Side-chain substitutions in an antibody Fv modelled against ribosomal protein bS6

The binder covered a surface made mostly of β-strands on the small ribosomal subunit protein bS6 from Coprothermobacter, where exposed hydrophobic side chains lay among charged ones. All structures and binding effects were predicted by computer, not measured.

Target sequence: MNRKYELMVIYRAEDDNGYQEGNDWVTEKVQSYQGQVTKLDPWGLRRLAYPIEKRTQAYYSVFQIELPVENLDEFSQDLKVDERILRFMITRGE

Starting Fv: VH: EVQLVQSGAEVKKPGASVKVSCKASGYTSAFYIIYWVRQAPGQGLEWIGEIIPVVNAPNFNEKFKSRATLTVDTSTSTAYLELSSLRSEDTAVYYCARRSVHIYWGQGTLVTVSS VL: DIQMTQSPSSLSASVGDRVTITCKASQNVSSGLAWFQQKPGKAPKGLIRSASDLQSGVPSRFSGSGSGTDFTLTISSLQPEDFATYYCQQYFYTPRTFGQGTKVEIK

Co-folded model of the target and the binder:
Amino acid sequence: MNRKYELMVIYRAEDDNGYQEGNDWVTEKVQSYQGQVTKLDPWGLRRLAYPIEKRTQAYYSVFQIELPVENLDEFSQDLKVDERILRFMITRGE
Amino acid sequence: EVQLVQSGAEVKKPGASVKVSCKASGYTSAFYIIYWVRQAPGQGLEWIGEIIPVVNAPNFNEKFKSRATLTVDTSTSTAYLELSSLRSEDTAVYYCARRSVHIYWGQGTLVTVSS
Amino acid sequence: DIQMTQSPSSLSASVGDRVTITCKASQNVSSGLAWFQQKPGKAPKGLIRSASDLQSGVPSRFSGSGSGTDFTLTISSLQPEDFATYYCQQYFYTPRTFGQGTKVEIK
Repeated sequence: MNRKYELMVIYRAEDDNGYQEGNDWVTEKVQSYQGQVTKLDPWGLRRLAYPIEKRTQAYYSVFQIELPVENLDEFSQDLKVDERILRFMITRGE
Repeated sequence: EVQLVQSGAEVKKPGASVKVSCKASGYTSAFYIIYWVRQAPGQGLEWIGEIIPVVNAPNFNEKFKSRATLTVDTSTSTAYLELSSLRSEDTAVYYCARRSVHIYWGQGTLVTVSS
Repeated sequence: DIQMTQSPSSLSASVGDRVTITCKASQNVSSGLAWFQQKPGKAPKGLIRSASDLQSGVPSRFSGSGSGTDFTLTISSLQPEDFATYYCQQYFYTPRTFGQGTKVEIK
């Protein structure tokens, strides 16, 4: 059963190309778990609240996704281990 | 529907501070940015700064960074802009806006700085 | 800082006209661009985000296009209630920056 989620991703990308590759990777990852991205809001480059890995700024995106509930944990694990992802947060949407 | 209600108009003297509130109501996304934007009389829109409440992460236009403070009280869904050391050129309508899937604006708060 | 330049600064048009407003960024801002409408004495109103995503409740005569540095807002058939000033805003980088605005006057 597909459920709606909101996903905020902060990337390690160092430039706009890396950011685009990160967004594409997340989109493809959602699809590989039988989901779809319904909205992508590129928040772009902004300063972090505190340094992470000595970074003071990073690229942000917010995704609205639909994903089978049984696939969420594996999807989340794939984000946790991937080198593109600095931080992410997932919460259930409507 | 998201509604943003701002505090009322303020008249201040140069050197004073002002604190504008922006209360949100209605259903909202988990991840959003609260912008603060001002508009001087007859002028365009100027971004003061923003905050992401979920990570409490303010970012500022360098022009305002030394004088502006952005905070959020998540228990009351209220954001605040405090601007100190006011000058006559700070006279403007100050808007909050909430950016998520949709972009909603508050009604504006006129701040008049005069001697 | 990224400059956003709108063209034209103002225009006069008749009801039913197709109106096109352009917004040019001084650097690539990807699709991180929004359009707002502001009527005199009122707060701005969101029209479009992510360059082309129409906000809910906005009439379908409004559309946005573009990516990178060149963006367009189109009103396919101008209505009397579309008299307003229109702003673009890039939100791909901080500081977030607005265009200077385009005033649309109805003849």

The prefixes H: and L: mark the binder's heavy and light chains, each numbered sequentially; unprefixed residues belong to the target. Initially the heavy chain lay over Met8, Trp43, Arg46 and Met89, while the light chain reached Asp16, Tyr19, Asp41 and Leu45. Each mutant was made from the incumbent, the best design so far, and replaced it only if predicted to bind better.

1. H:Phe31 to Leu was a large predicted loss for binding. The CDR-H1 ring had rested on Glu6, Leu7, Met8, Val62, Met89 and Thr91. Leucine no longer reached Val62, and the backbone hydrogen bond from H:Ala30 to Glu6 disappeared. This largely hydrophobic patch probably suited a broad, flat ring.

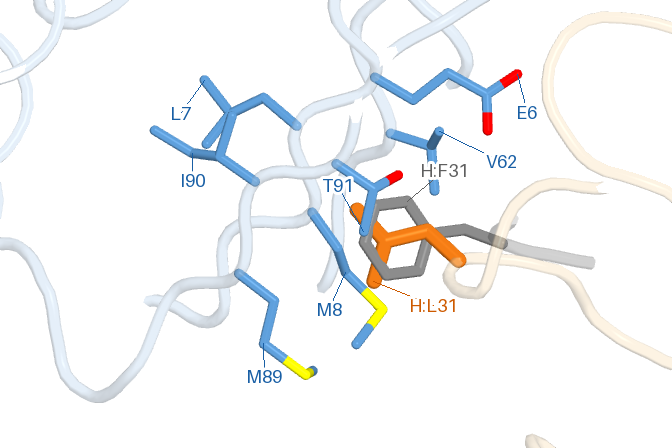
H:Phe31 to Leu beside Glu6, Met8, Val62 and Met89, with the old side chain gray, the new one orange and target residues blue. Each close-up shows one of several predicted models, with close polar atoms joined by dashes; the text goes by what most predictions agree on, which may be fewer bonds.

2. In silico, the H:Asn56 to Gly mutant's affinity was on par with the incumbent's. This CDR-H2 asparagine had only grazed Ala49, and glycine made no lasting contact, so the side chain seemed dispensable. The mutant was not kept.

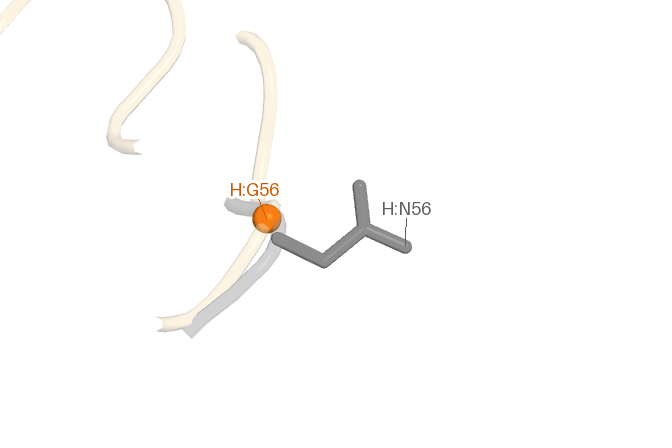
H:Asn56 to Gly, with no target residue near enough to be drawn.

3. H:Ala30 to Gln with L:Asp53 to Trp appeared to impair modelled binding. In CDR-H1, glutamine still touched Thr91 but lost the backbone hydrogen bond to Glu6. The CDR-L2 tryptophan met Lys39, where aspartate had made no steady contact, while CDR-L3 lost packing on Leu45, Arg46 and Tyr59. Neither substitution could be blamed individually.

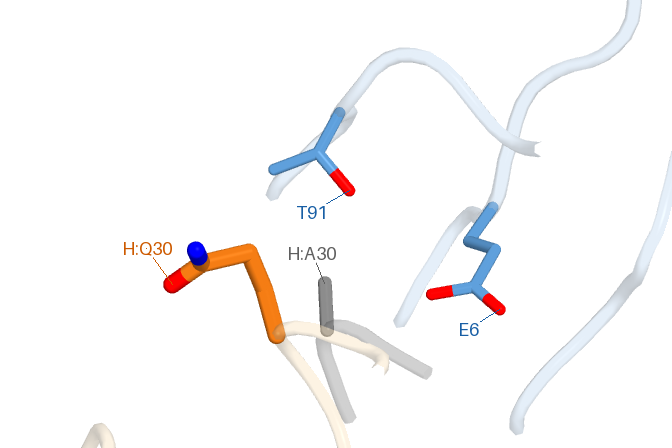
H:Ala30 to Gln beside Glu6 and Thr91.

4. Bearing the L:Phe92 to Trp substitution, the binder was predicted to bind far less strongly. This CDR-L3 phenylalanine had lain against Asp16, Tyr19, Gly44 and Tyr59, its backbone hydrogen-bonded to that of Leu45. The mutant could not be placed reliably on the target; the larger indole may not have fitted.

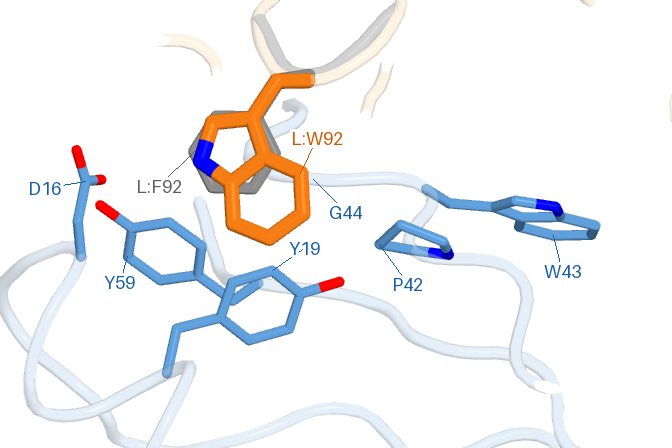
L:Phe92 to Trp, overlaid on the earlier design's pose, near Asp16, Tyr19, Gly44 and Tyr59.

5. Consider H:Ile33 to Arg, which sharply worsened computed binding. The CDR-H1 isoleucine had packed against Trp43, and no dependable binding geometry emerged for the mutant. A long, positive side chain was plausibly ill suited to a hydrophobic contact so near Arg46.

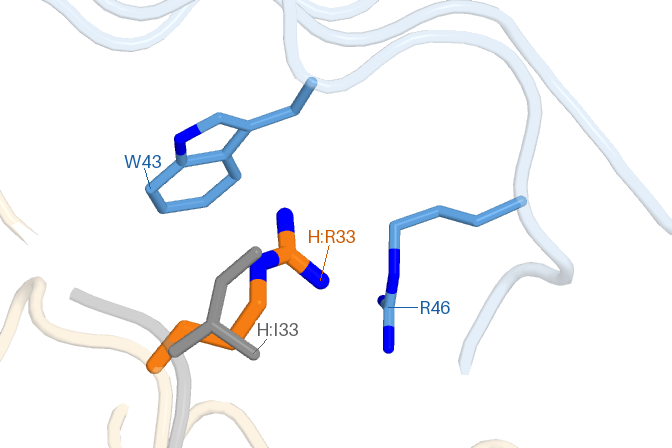
H:Ile33 to Arg, overlaid on the earlier design's pose, near Trp43 and Arg46.

6. H:Arg99 to Tyr was a predicted gain for binding, and the mutant became the incumbent. In CDR-H3, a salt bridge to Asp41 gave way to a glancing contact with Trp43, so the contacts did not explain the gain. Possibly the arginine had cost more to strip of water than its salt bridge repaid.

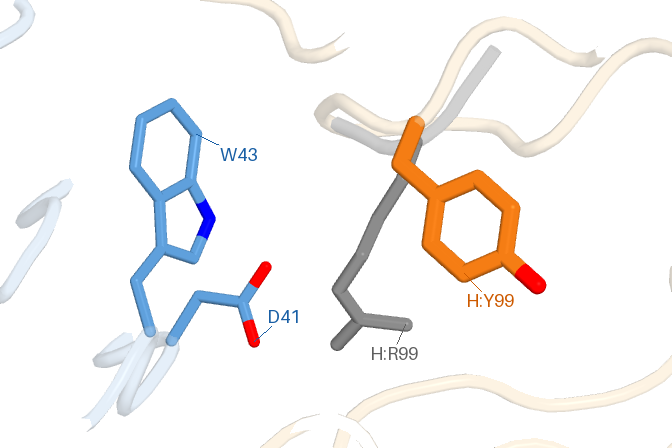
H:Arg99 to Tyr beside Asp41 and Trp43.

7. In silico, the affinity of the mutant combining H:Ile52 to Met and L:Phe92 to Ile declined steeply. In CDR-H2, methionine kept Trp43 and Tyr60 but lost Arg46, and H:Asn59 lost its hydrogen bond to the Arg47 backbone. L:Ile92 retained Pro42, Gly44 and the Leu45 backbone bond, but reached neither Tyr19 nor Tyr59. The missing aromatic contacts were a plausible cause, though untested alone.

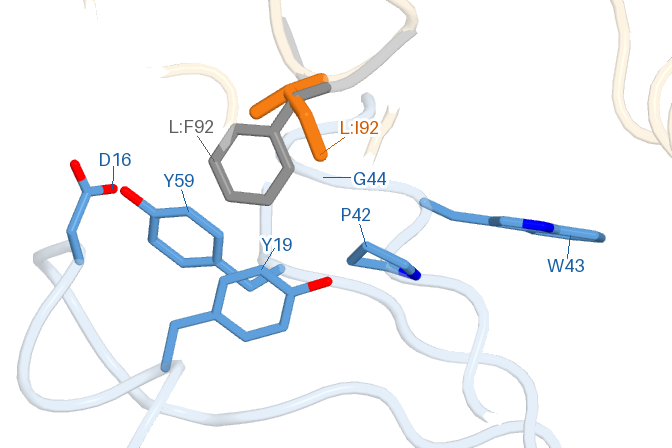
L:Phe92 to Ile near Tyr19, Pro42, Gly44 and Tyr59.

8. H:Ser29 to Asn with H:Val55 to Leu appeared to improve modelled binding, and both were carried forward. The CDR-H1 asparagine preserved serine's hydrogen bond to Glu6 and also packed against that residue. The CDR-H2 leucine, like valine, only brushed Met8, Ala49, Tyr60 and Met89. Slightly longer side chains may have filled the interface better, but their contributions were not separated.

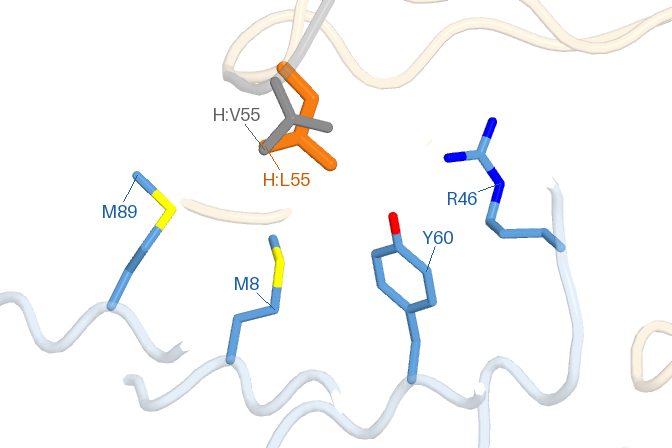
H:Val55 to Leu near Met8, Arg46, Tyr60 and Met89.

9. Bearing the H:Tyr99 to His substitution, the binder was predicted to bind more strongly, and became the incumbent. Whereas tyrosine had skimmed Trp43, histidine hydrogen-bonded to Asp41. L:Tyr91 gained packing on Trp43 and L:Thr94 on Arg46, although L:Ser50 lost a hydrogen bond to the Leu40 backbone. The compact ring probably gave Asp41 a partner without arginine's length or obligatory charge.

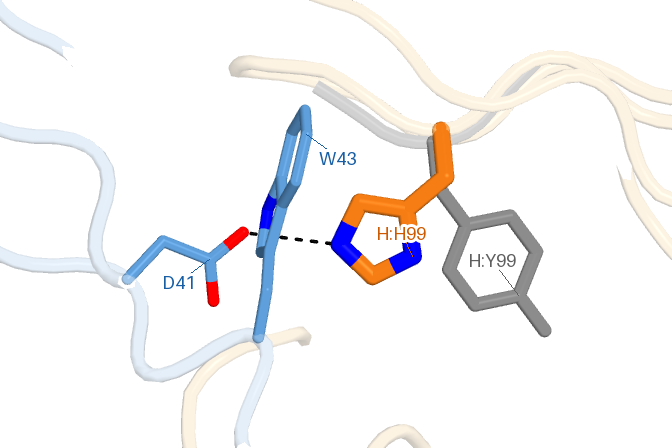
H:Tyr99 to His beside Asp41 and Trp43.

10. Consider H:Ile33 to Leu with L:Ser50 to Glu, which together worsened computed binding. Leucine still packed on Trp43. In CDR-L2, glutamate touched Pro42 but forfeited serine's hydrogen bond to Asp41. Replacing a donor with a negative charge beside an aspartate was the likelier fault, although heavy-chain contacts also shifted and neither substitution was isolated.

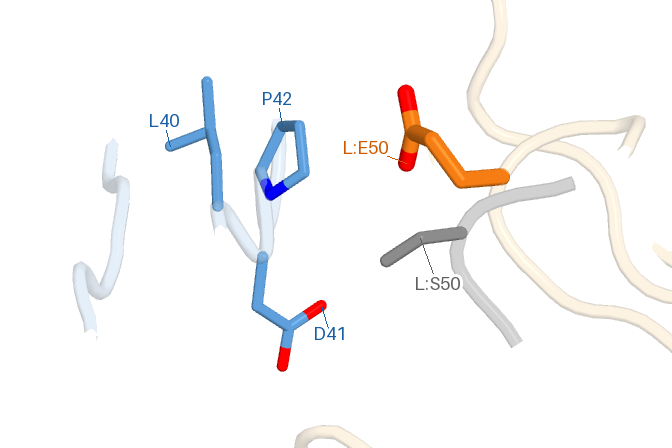
L:Ser50 to Glu beside Leu40, Asp41 and Pro42.

11. L:Asn28 to Arg was predicted to be roughly binding-neutral and was not kept. In CDR-L1, a faint contact with Asp16 became a salt bridge, while H:Phe31 lost Thr91 and H:Ile52 lost Tyr60. Those losses may have offset the ion pair, or surrounding water may have left it worth little.

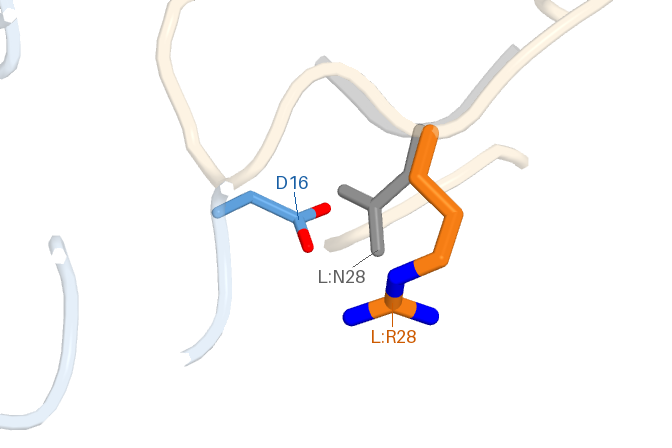
L:Asn28 to Arg beside Asp16.

12. In silico, the mutant with H:Phe31 to Ile and L:Gly32 to Phe fell far below the incumbent in affinity. Isoleucine gained Trp43 and a backbone hydrogen bond to Glu6, but lost Leu7, Met89 and Thr91. The CDR-L1 phenylalanine packed on Tyr19, Pro42 and Gly44, where glycine had hardly met Pro42. The result echoed mutant 1 in suggesting that H:31 needed its ring, though the added light-chain bulk could also have hurt.

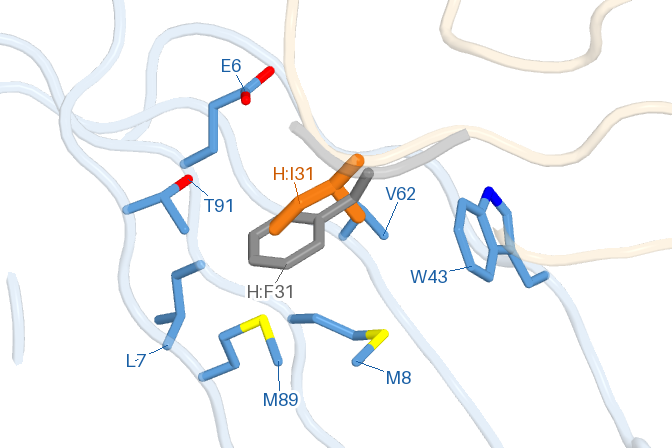
H:Phe31 to Ile near Glu6, Met8, Trp43, Val62 and Met89.

13. H:Val54 to Trp appeared to impair modelled binding. The CDR-H2 tryptophan kept valine's contact with Met89 and added Met8, but H:Phe31 lost Thr91, H:Ile52 lost Tyr60 and L:Thr94 lost Arg46. The bulky indole may have disturbed the seating of the surrounding loops.

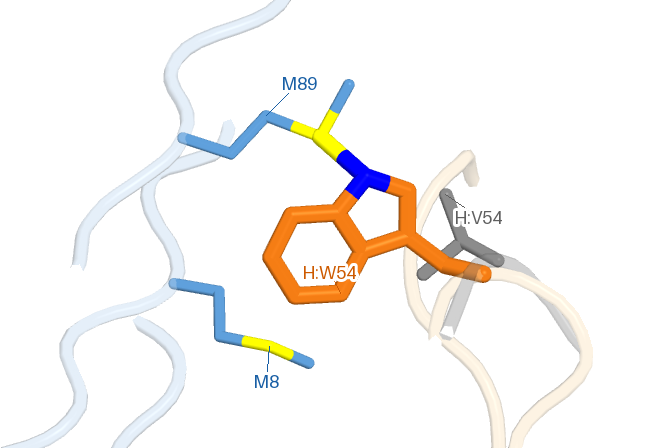
H:Val54 to Trp beside Met8 and Met89.

14. Bearing the L:Phe92 to Tyr substitution, the binder was predicted to bind about as strongly as the incumbent, which stayed. Tyrosine retained Tyr19, Pro42, Gly44 and the Leu45 backbone bond, trading Tyr59 for packing and a hydrogen bond with Asp16. Alongside mutants 4 and 7, this suggested a site sized for a six-membered ring.

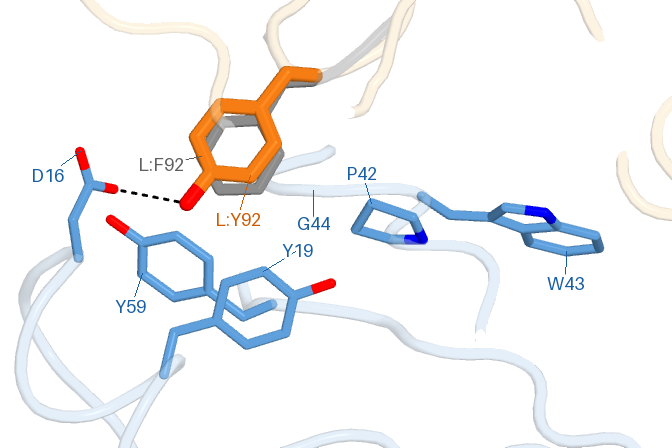
L:Phe92 to Tyr near Asp16, Tyr19, Pro42, Gly44 and Tyr59.

15. Consider H:Val101 to Gly, which worsened computed binding. The CDR-H3 valine had packed against Lys39 and Gln64, whereas glycine held no contact, and CDR-H2 lost packing on Ala49 and Tyr60. Even these polar target residues apparently offered useful packing surface, and glycine may also have loosened the loop.

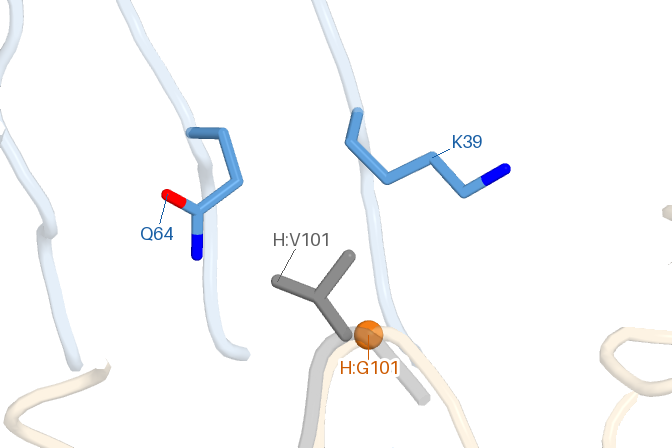
H:Val101 to Gly near Lys39 and Gln64.

The best design overall was mutant 9, carrying H:Ser29 to Asn, H:Val55 to Leu and H:Arg99 to His. Its interface was modelled with confidence, and it was predicted to bind far better than the starting Fv.

Final Fv: VH: EVQLVQSGAEVKKPGASVKVSCKASGYTNAFYIIYWVRQAPGQGLEWIGEIIPVLNAPNFNEKFKSRATLTVDTSTSTAYLELSSLRSEDTAVYYCARHSVHIYWGQGTLVTVSS VL: DIQMTQSPSSLSASVGDRVTITCKASQNVSSGLAWFQQKPGKAPKGLIRSASDLQSGVPSRFSGSGSGTDFTLTISSLQPEDFATYYCQQYFYTPRTFGQGTKVEIK

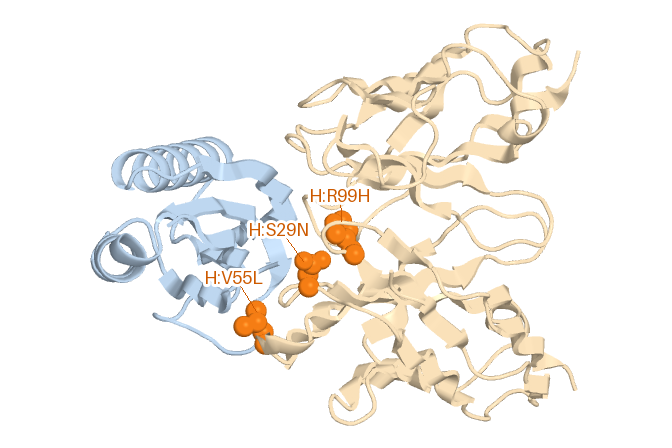
The final complex, with the target pale blue, the binder pale orange and side chains that differ from the start as orange spheres.

The predictions favored an interface anchored by aromatic rings: phenylalanine at H:31 over Met8, Val62 and Met89, and phenylalanine or tyrosine at L:92 against Tyr19 and Gly44. Modest aliphatic side chains served at H:33 on Trp43, H:54 on Met89 and H:101 on Lys39 and Gln64. Asp41 was best met by histidine at H:99, with L:Ser50 also hydrogen-bonding to it, while H:Asn29 and H:Leu55 were favored as a pair. H:Glu50 and H:Ile52 engaged Arg46, and backbone hydrogen bonds held Glu6, Leu45 and Arg46.

The predictions disfavored aliphatic replacements at H:31, tryptophan at L:92 or H:54, arginine at H:33 and glycine at H:101. On evidence from paired substitutions only, they also argued against isoleucine at L:92 and an acid at L:50. Salt bridges at H:99 and L:28 brought no predicted advantage, and fit seemed to matter more than added charge or bulk.